# Substitutions in a nanobody against the TFIIS N-terminal domain

Target, the N-terminal domain of bovine transcription elongation factor A protein 1 (TFIIS): DEVIRIAKKMDKMVQKKNAAGALDLLKELKNIPMTLELLQSTRIGMSVNAIRKQSTDEEVTSLAKSLIKSWKKLLDGP

Starting nanobody: DVQLVESGGGLVQPGGSLRLSCAASGFTFSSYTMGWFRQAPGKEREFIGAIIRRRDLTFYAVSVKGRFTISRDNSKNTLYLQMNSLRPEDTAVYYCAAVDFVFTEPEGYEYWGQGTLVTVSS

This is the structural model for those sequences.
């Protein structure tokens, strides 16, 4: 599953402190239609949140925050 | 101050039932996803299930699906865990937790209770 693949790669970018790699993956993830089922069944939320908390790169943290904000709308329902 | 307080734990026979409560204060209860976790001696903290913020939508770990039911009463700021068909392997300290998103990993949750012990033994 593409979301699972991205989450695994993001976890490696956090380990390596690779901000450019993390940013590329966040941009890739932005183009994937997220669903509540995917948030529940994968660790993608945890992976993105870790990037948001740990990165010192403002572009990286801004995109991670934006994704989480948009995903919170999925939690709230219609 | 945020506070989560679990209650209702105790000793129960295999096949029995128990209902746990988690009283919440210090935050807007309905705006948080509420989760239940458990930790058996010598084991890592295990996700049991959650009820999604602002909704009554629940989801569960495979190990408890069909036996455990999560609900909440927003008027009482209380989260519940109904445990049926209990087994000795359900013996653990049970924790409630809160976060304004959704995670199955304990590291994602912001607020935690102190736990209530459930022992399933003949």
């Amino acid at each position: 599953d593409e979301v699972i693949r991205i989450a695994k790669k993001m976890d490696k970018m956090v380990q390596k402190k690779n901000a450019a790699g993390a940013l590329d993956l966040l941009k890739e993830l932005k183009n994937i239609p997220m669903t509540l089922e995917l948030l529940q069944s994968t660790r993608i939320g945890m992976s993105v949140n870790a990037i948001r908390k740990q990165s010192t790169d403002e572009e990286v943290t801004s995109l991670a925050k934006s994704l989480i904000k948009s995903w919170k709308k999925l939690l709230d329902g219609p | 101050d945020v506070q989560l307080v679990e209650s209702g734990g105790g000793l129960v026979q295999p096949g029995g039932s128990l209902r746990l409560s988690c009283a919440a204060s210090g935050f807007t209860f309905s705006s948080y996803t509420m989760g239940w976790f458990r930790q058996a001696p010598g084991k890592e903290r295990e996700f049991i299930g959650a009820i999604i913020r602002r909704r009554d939508l629940t989801f569960y770990a495979v190990s408890v699906k069909g036996r455990f039911t999560i609900s909440r009463d927003n008027s009482k700021n209380t989260l519940y865990l109904q445990m049926n068909s209990l087994r000795p392997e359900d013996t653990a300290v049970y924790y409630c937790a809160a976060v304004d998103f959704v995670f199955t990993e304990p590291e994602g949750y912001e607020y935690w209770g102190q736990g209530t012990l459930v022992t399933v033994s003949s």

The site is largely helical, spanning parts of target Leu36–Asn49 and Ile68–Pro78. The binder meets it through two loops, CDR2 (positions in the 50s) and CDR3 (around 100). Numbering is sequential along each chain, not an antibody scheme, and residues are the binder's unless marked as the target's.

All structures and binding effects here are computed predictions, not measurements. Each variant builds on the current lead, initially the starting nanobody, and is compared with it.

## 1. F103V

Problem: Phe103 rests on target Gly45, Met46 and Asn49. Does F103V make a better binder?

Solution: No, a far worse one is predicted, with no reliable pose. Valine is probably too small to replace the ring.

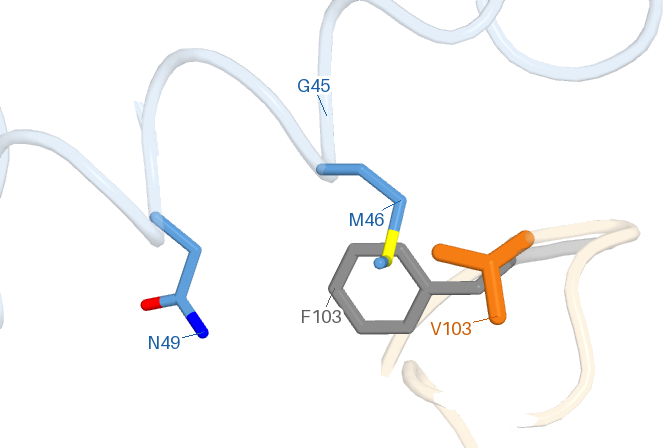
F103V, with the old side chain gray, the new one orange and target Gly45, Met46 and Asn49 blue. Dashes in these pictures mark polar contacts in a single prediction; only those that persist from model to model count as bonds in the text.

## 2. F101W and T104E

Problem: Phe101 nestles among target Leu39, Ile68, Trp71, Lys72 and Leu75; Thr104 grazes target Gln40. Is binding diminished with F101W and T104E?

Solution: Yes, predicted binding falls sharply, and no convincing complex forms. Tryptophan may crowd this hydrophobic patch, though glutamate could also be responsible.

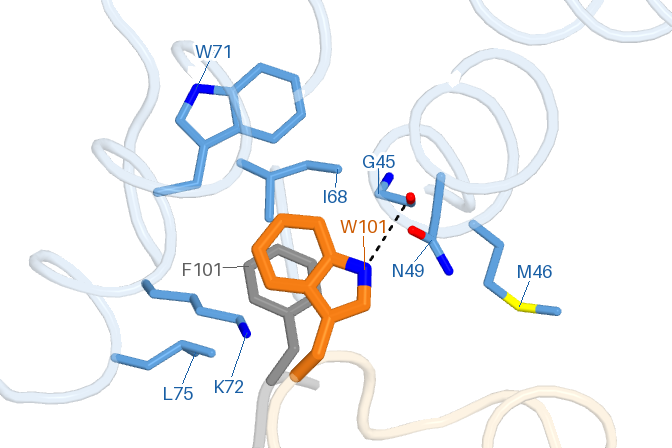
F101W with target Ile68, Trp71, Lys72 and Leu75.

## 3. F59S and D100W

Problem: Phe59 leans on target Gln40; Asp100 forms a salt bridge with target Lys72. How would F59S and D100W change the interaction?

Solution: They are predicted to weaken it. Ser59 scarcely reaches target Gln40, while Trp100 meets target Asn49, Ile68 and Lys72. That packing may not repay the lost ring and charge pair.

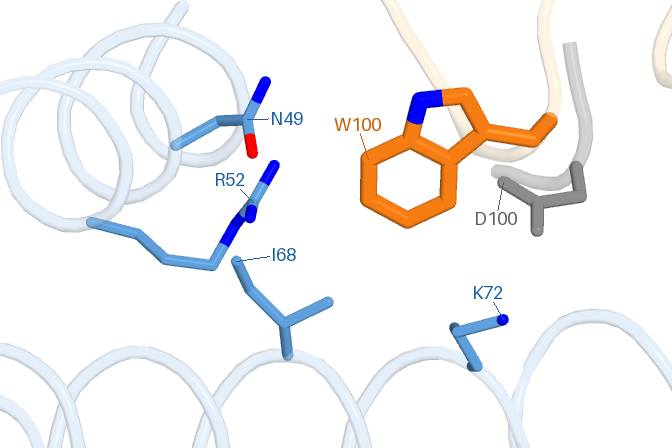
D100W with target Asn49, Ile68 and Lys72.

## 4. F103I

Problem: Phe103 covers target Gly45, Met46 and Asn49. If we swap in F103I, does the binder hold on differently?

Solution: Yes, its predicted hold is much poorer, with no dependable pose. Hydrophobicity alone seems insufficient: branched isoleucine lacks the ring's flat face.

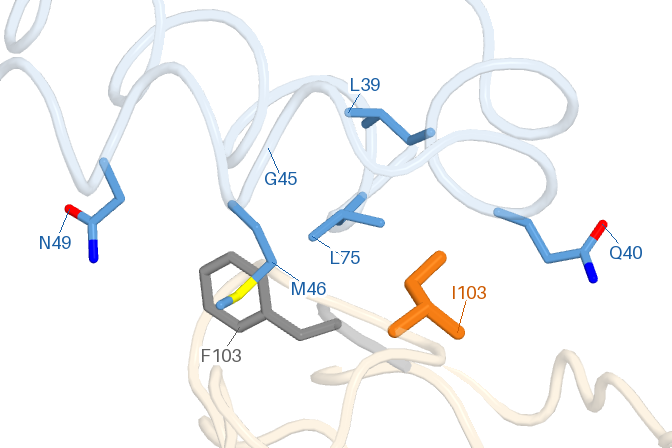
F103I with target Gly45, Met46 and Asn49.

## 5. R55S and E105F

Problem: Arg55 touches target Asp76, and Glu105 target Met46. Do R55S and E105F compromise recognition?

Solution: No, predicted recognition is about the same, and neither is kept. The binder shifts; Ser55 makes no lasting contact, while Phe105 meets target Thr42, Arg43 and Met46. Gains and losses may cancel.

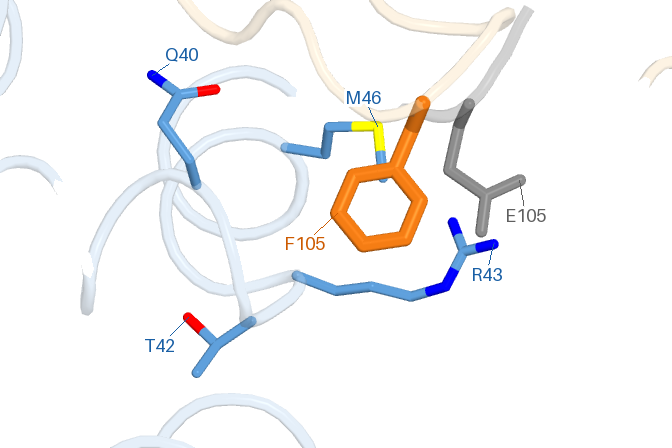
E105F with target Thr42, Arg43 and Met46.

## 6. R55F

Problem: Arg55 lies against target Asp76. Does R55F make a better binder?

Solution: No, predicted binding hardly differs, so the current lead stays. Phe55 reaches target Pro78 and Arg53 gains hydrogen bonds to the target backbone, perhaps offsetting Arg54's lost salt bridge to target Asp76.

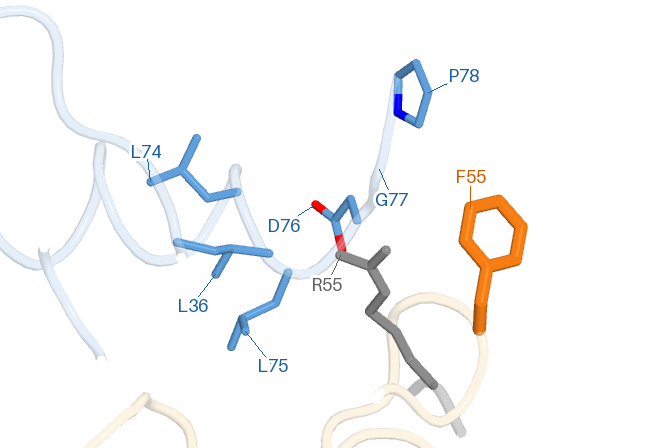
R55F with target Asp76 and Pro78.

## 7. F103M

Problem: Phe103 contacts target Gly45, Met46 and Asn49. Is binding diminished in the F103M variant?

Solution: Yes, predicted binding is diminished. Met103 retains only target Met46, suggesting that a flexible chain only partly replaces a ring.

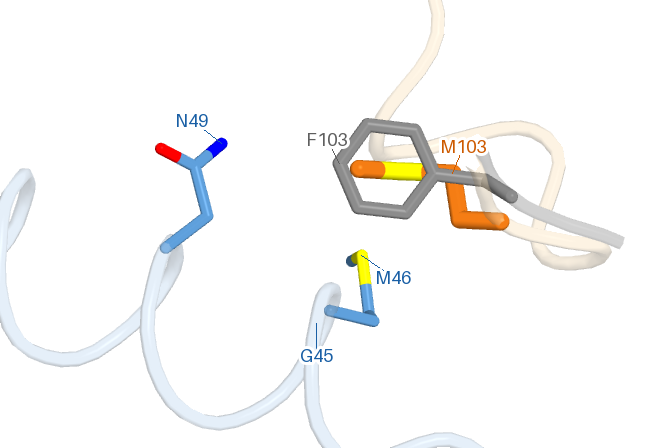
F103M with target Gly45, Met46 and Asn49.

## 8. F103Y

Problem: Phe103 sits against target Gly45, Met46 and Asn49. How would F103Y change the interaction?

Solution: It is predicted to strengthen it, and joins the current lead. Tyr103 keeps target Gly45 and Met46; a ring plausibly suits the surface that glycine leaves open. The contacts do not explain why the hydroxyl helps.

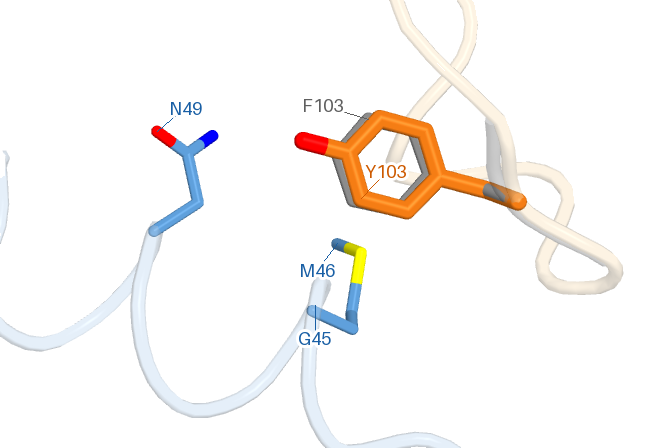
F103Y with target Gly45, Met46 and Asn49.

## 9. R54N and F59H

Problem: Arg54 forms a salt bridge with target Asp76; Phe59 rests on target Gln40. With R54N and F59H swapped in, does the binder hold on differently?

Solution: Yes, its modelled hold loosens. Asn54 hydrogen-bonds to target Asp76, and His59 only brushes target Gln40. Lost charge pairing or reduced packing could be responsible.

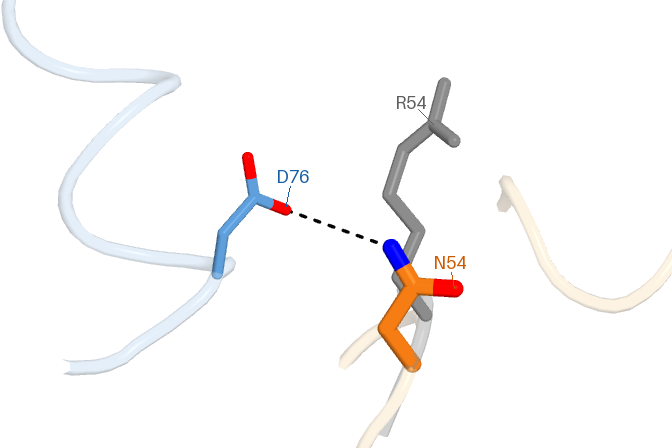
R54N with target Asp76.

## 10. E105D and E107D

Problem: Glu105 now lies against target Arg43 and Met46; Glu107 grazes the latter. Do E105D and E107D compromise recognition?

Solution: Yes, predicted recognition suffers. Yet Asp105 gains a salt bridge with target Arg43, and both aspartates meet target Met46 much as before, leaving the decline unexplained.

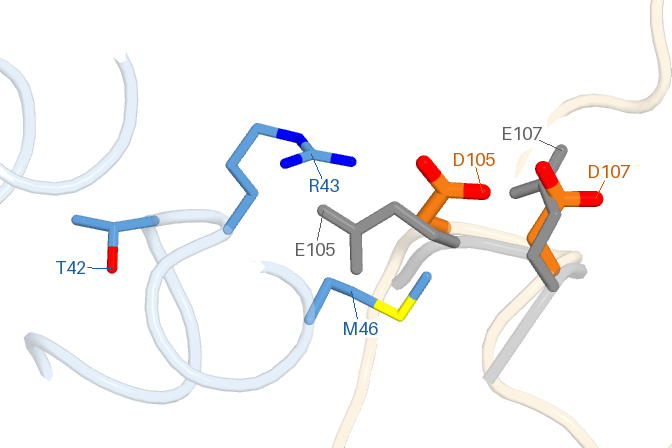
E105D and E107D with target Thr42, Arg43 and Met46.

## 11. F59M and G108F

Problem: Phe59 contacts target Gln40; Gly108 skims target Met46. Do F59M and G108F make a better binder?

Solution: No, a much worse one is expected, with no trustworthy pose. Added bulk at 108 may disturb CDR3, and losing the ring at 59 may contribute.

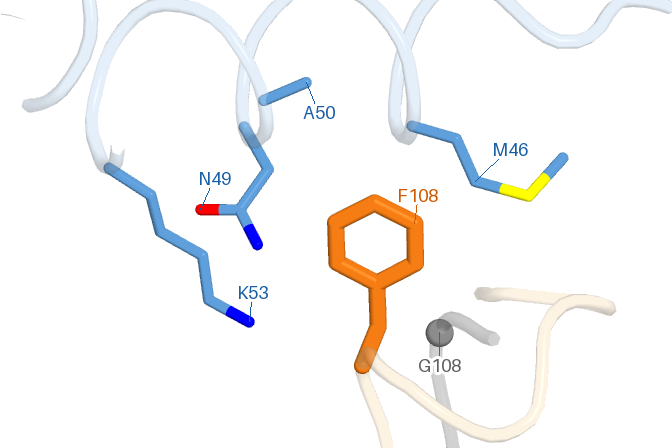
G108F with target Met46, Asn49, Ala50 and Lys53.

## 12. F101W and V102Y

Problem: Phe101 touches target Leu39, Trp71, Lys72 and Leu75; Val102 shares that last contact. Is binding diminished with F101W and V102Y?

Solution: Yes, severely in the prediction, which finds no credible placement. Crowding is plausible, but tryptophan again comes with a second substitution, so blame is uncertain.

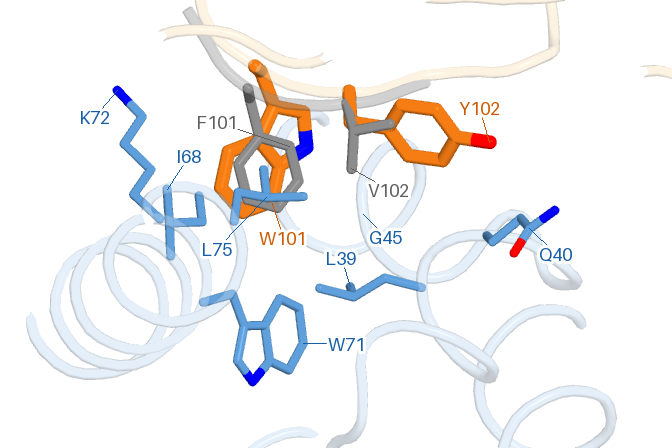
F101W and V102Y with target Leu39, Trp71, Lys72 and Leu75.

## 13. R54N and V99I

Problem: Arg54 pairs with target Asp76; Val99 has no consistent target contact. How would R54N and V99I change the interaction?

Solution: They are predicted to weaken it greatly. Asn54 trades the salt bridge for a hydrogen bond, while Phe101 and Val102 both lose target Leu75. Ile99 stays off the target but might reshape CDR3.

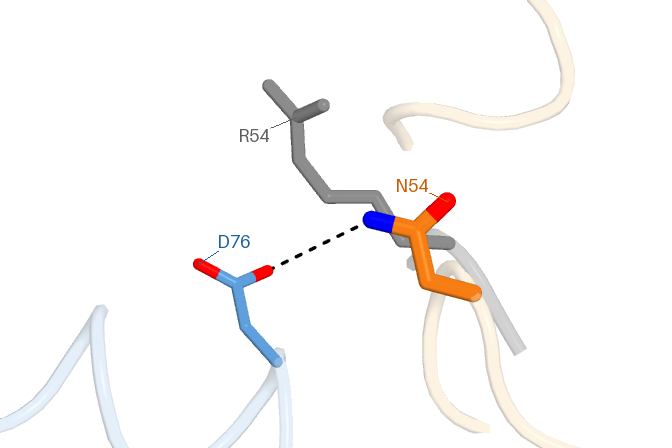
R54N with target Asp76.

## 14. F59T

Problem: Phe59 leans on target Gln40. If we swap in F59T, does the binder hold on differently?

Solution: Yes, its predicted hold weakens, although Thr59 keeps that contact and adds a hydrogen bond there. The new bond may be worth less than phenylalanine's broad nonpolar face.

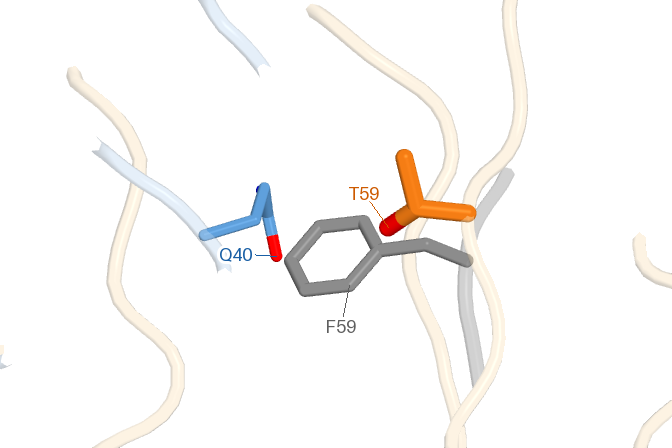
F59T with target Gln40.

## 15. T104R

Problem: Thr104 only brushes target Gln40. Does T104R compromise recognition?

Solution: No, predicted recognition improves, and T104R joins the current lead. Arg104 hydrogen-bonds to both the backbone and side chain of target Gln40, probably thanks to its reach and multiple donors.

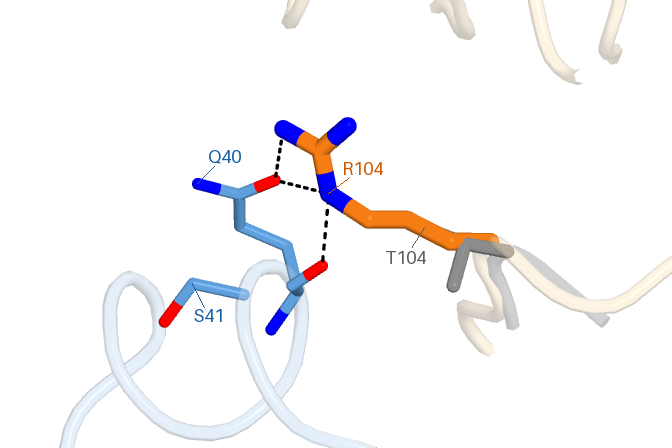
T104R with target Gln40 and Ser41.

## 16. R54H and R55H

Problem: Arg54 forms a salt bridge with target Asp76; Arg55 touches that residue and hydrogen-bonds to target Leu75's backbone. Do R54H and R55H make a better binder?

Solution: Yes, by prediction, and both join the current lead. His54 settles against target Leu36, Leu75, Gly77 and Pro78, hydrogen-bonding to the backbone of the last two. His55 also bonds to target Pro78's backbone. Together, these contacts seem to outweigh the lost salt bridge.

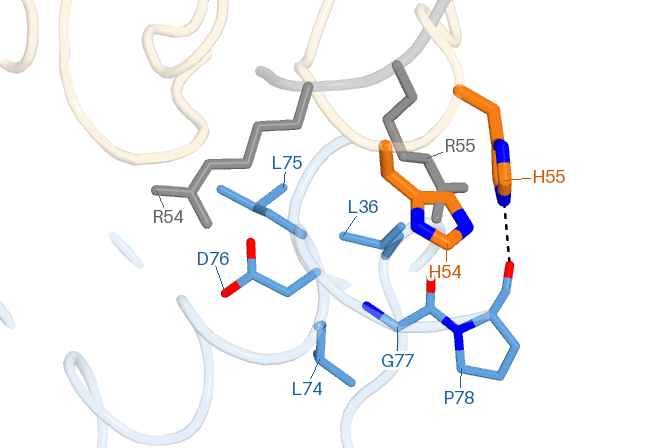
R54H and R55H with target Leu36 and Leu74–Pro78, the old binder overlaid on the new pose.

## 17. F29L and E105D

Problem: Phe29, in CDR1, has no stable target contact; Glu105 touches target Arg43 and Met46. Is binding diminished with F29L and E105D?

Solution: Yes, computed binding drops steeply. Asp105 again forms a salt bridge with target Arg43, but His54 loses target Leu36 and Leu75. Leu29, still off the target, may support the loops less well, or aspartate may be too short.

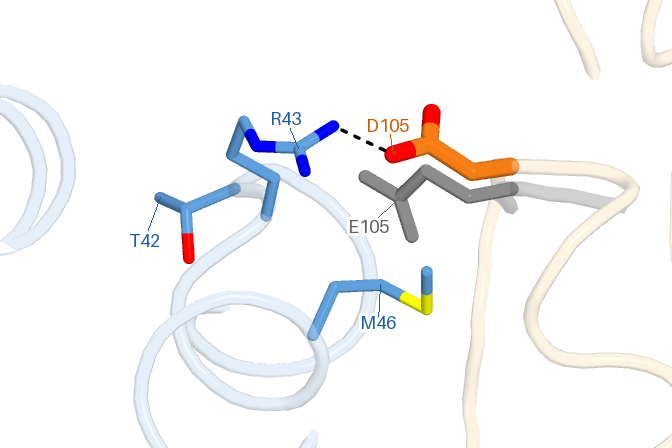
E105D with target Thr42, Arg43 and Met46.

## 18. F101S and E105G

Problem: Phe101 sits among target Leu39, Ile68, Trp71 and Lys72; Glu105 meets target Arg43 and Met46. How would F101S and E105G change the interaction?

Solution: They are expected to weaken it drastically, and no reliable pose emerges. Both strip away packing surface, so either could be the cause.

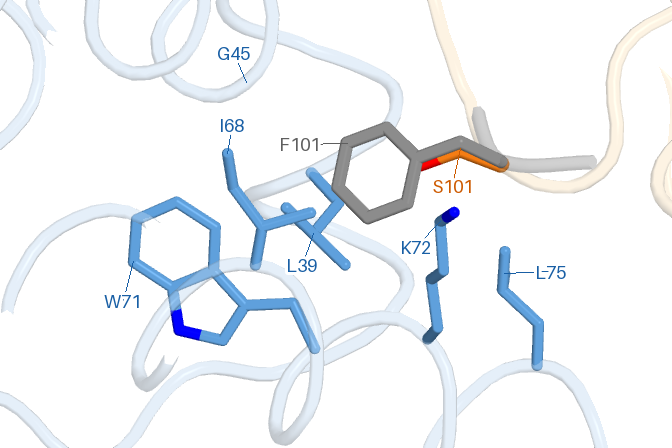
F101S with target Leu39, Ile68, Trp71 and Lys72.

## What this target wants

The best design, variant 16, carries R54H, R55H, F103Y and T104R. It has a confidently modelled interface and is predicted to bind far better than the starting nanobody.

Final sequence: DVQLVESGGGLVQPGGSLRLSCAASGFTFSSYTMGWFRQAPGKEREFIGAIIRHHDLTFYAVSVKGRFTISRDNSKNTLYLQMNSLRPEDTAVYYCAAVDFVYREPEGYEYWGQGTLVTVSS

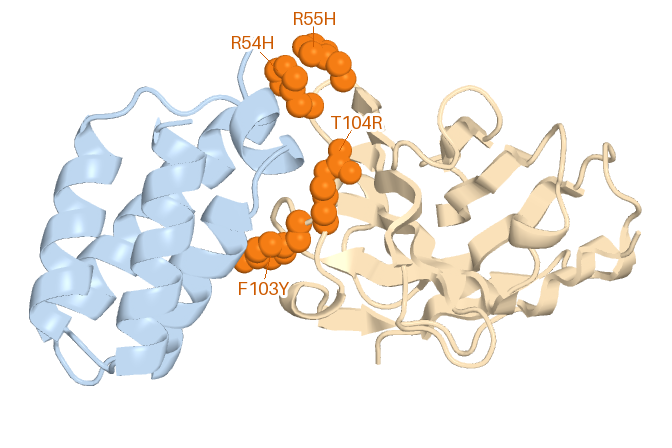
The final complex, with the target pale blue, the binder pale orange and substituted side chains as orange spheres.

In CDR3, the predictions favor Phe101 on the hydrophobic patch around target Trp71, and an aromatic ring at 103, preferably tyrosine, over target Gly45 and Met46. A long hydrogen-bond donor, Arg104, suits target Gln40. Asp100 retains its salt bridge with target Lys72, and Glu105 lies against target Arg43 and Met46.

In CDR2, they favor Phe59 against target Gln40 and the histidine pair at 54 and 55 around target Gly77 and Pro78, while Arg53 supplies the salt bridge to target Asp76.

They argue against valine, isoleucine or methionine at 103 and threonine at 59. Resizing Phe101, shortening Glu105 and placing asparagine at 54 also look unfavorable, though only paired substitutions support this. An added salt bridge or hydrogen bond does not by itself ensure better predicted binding.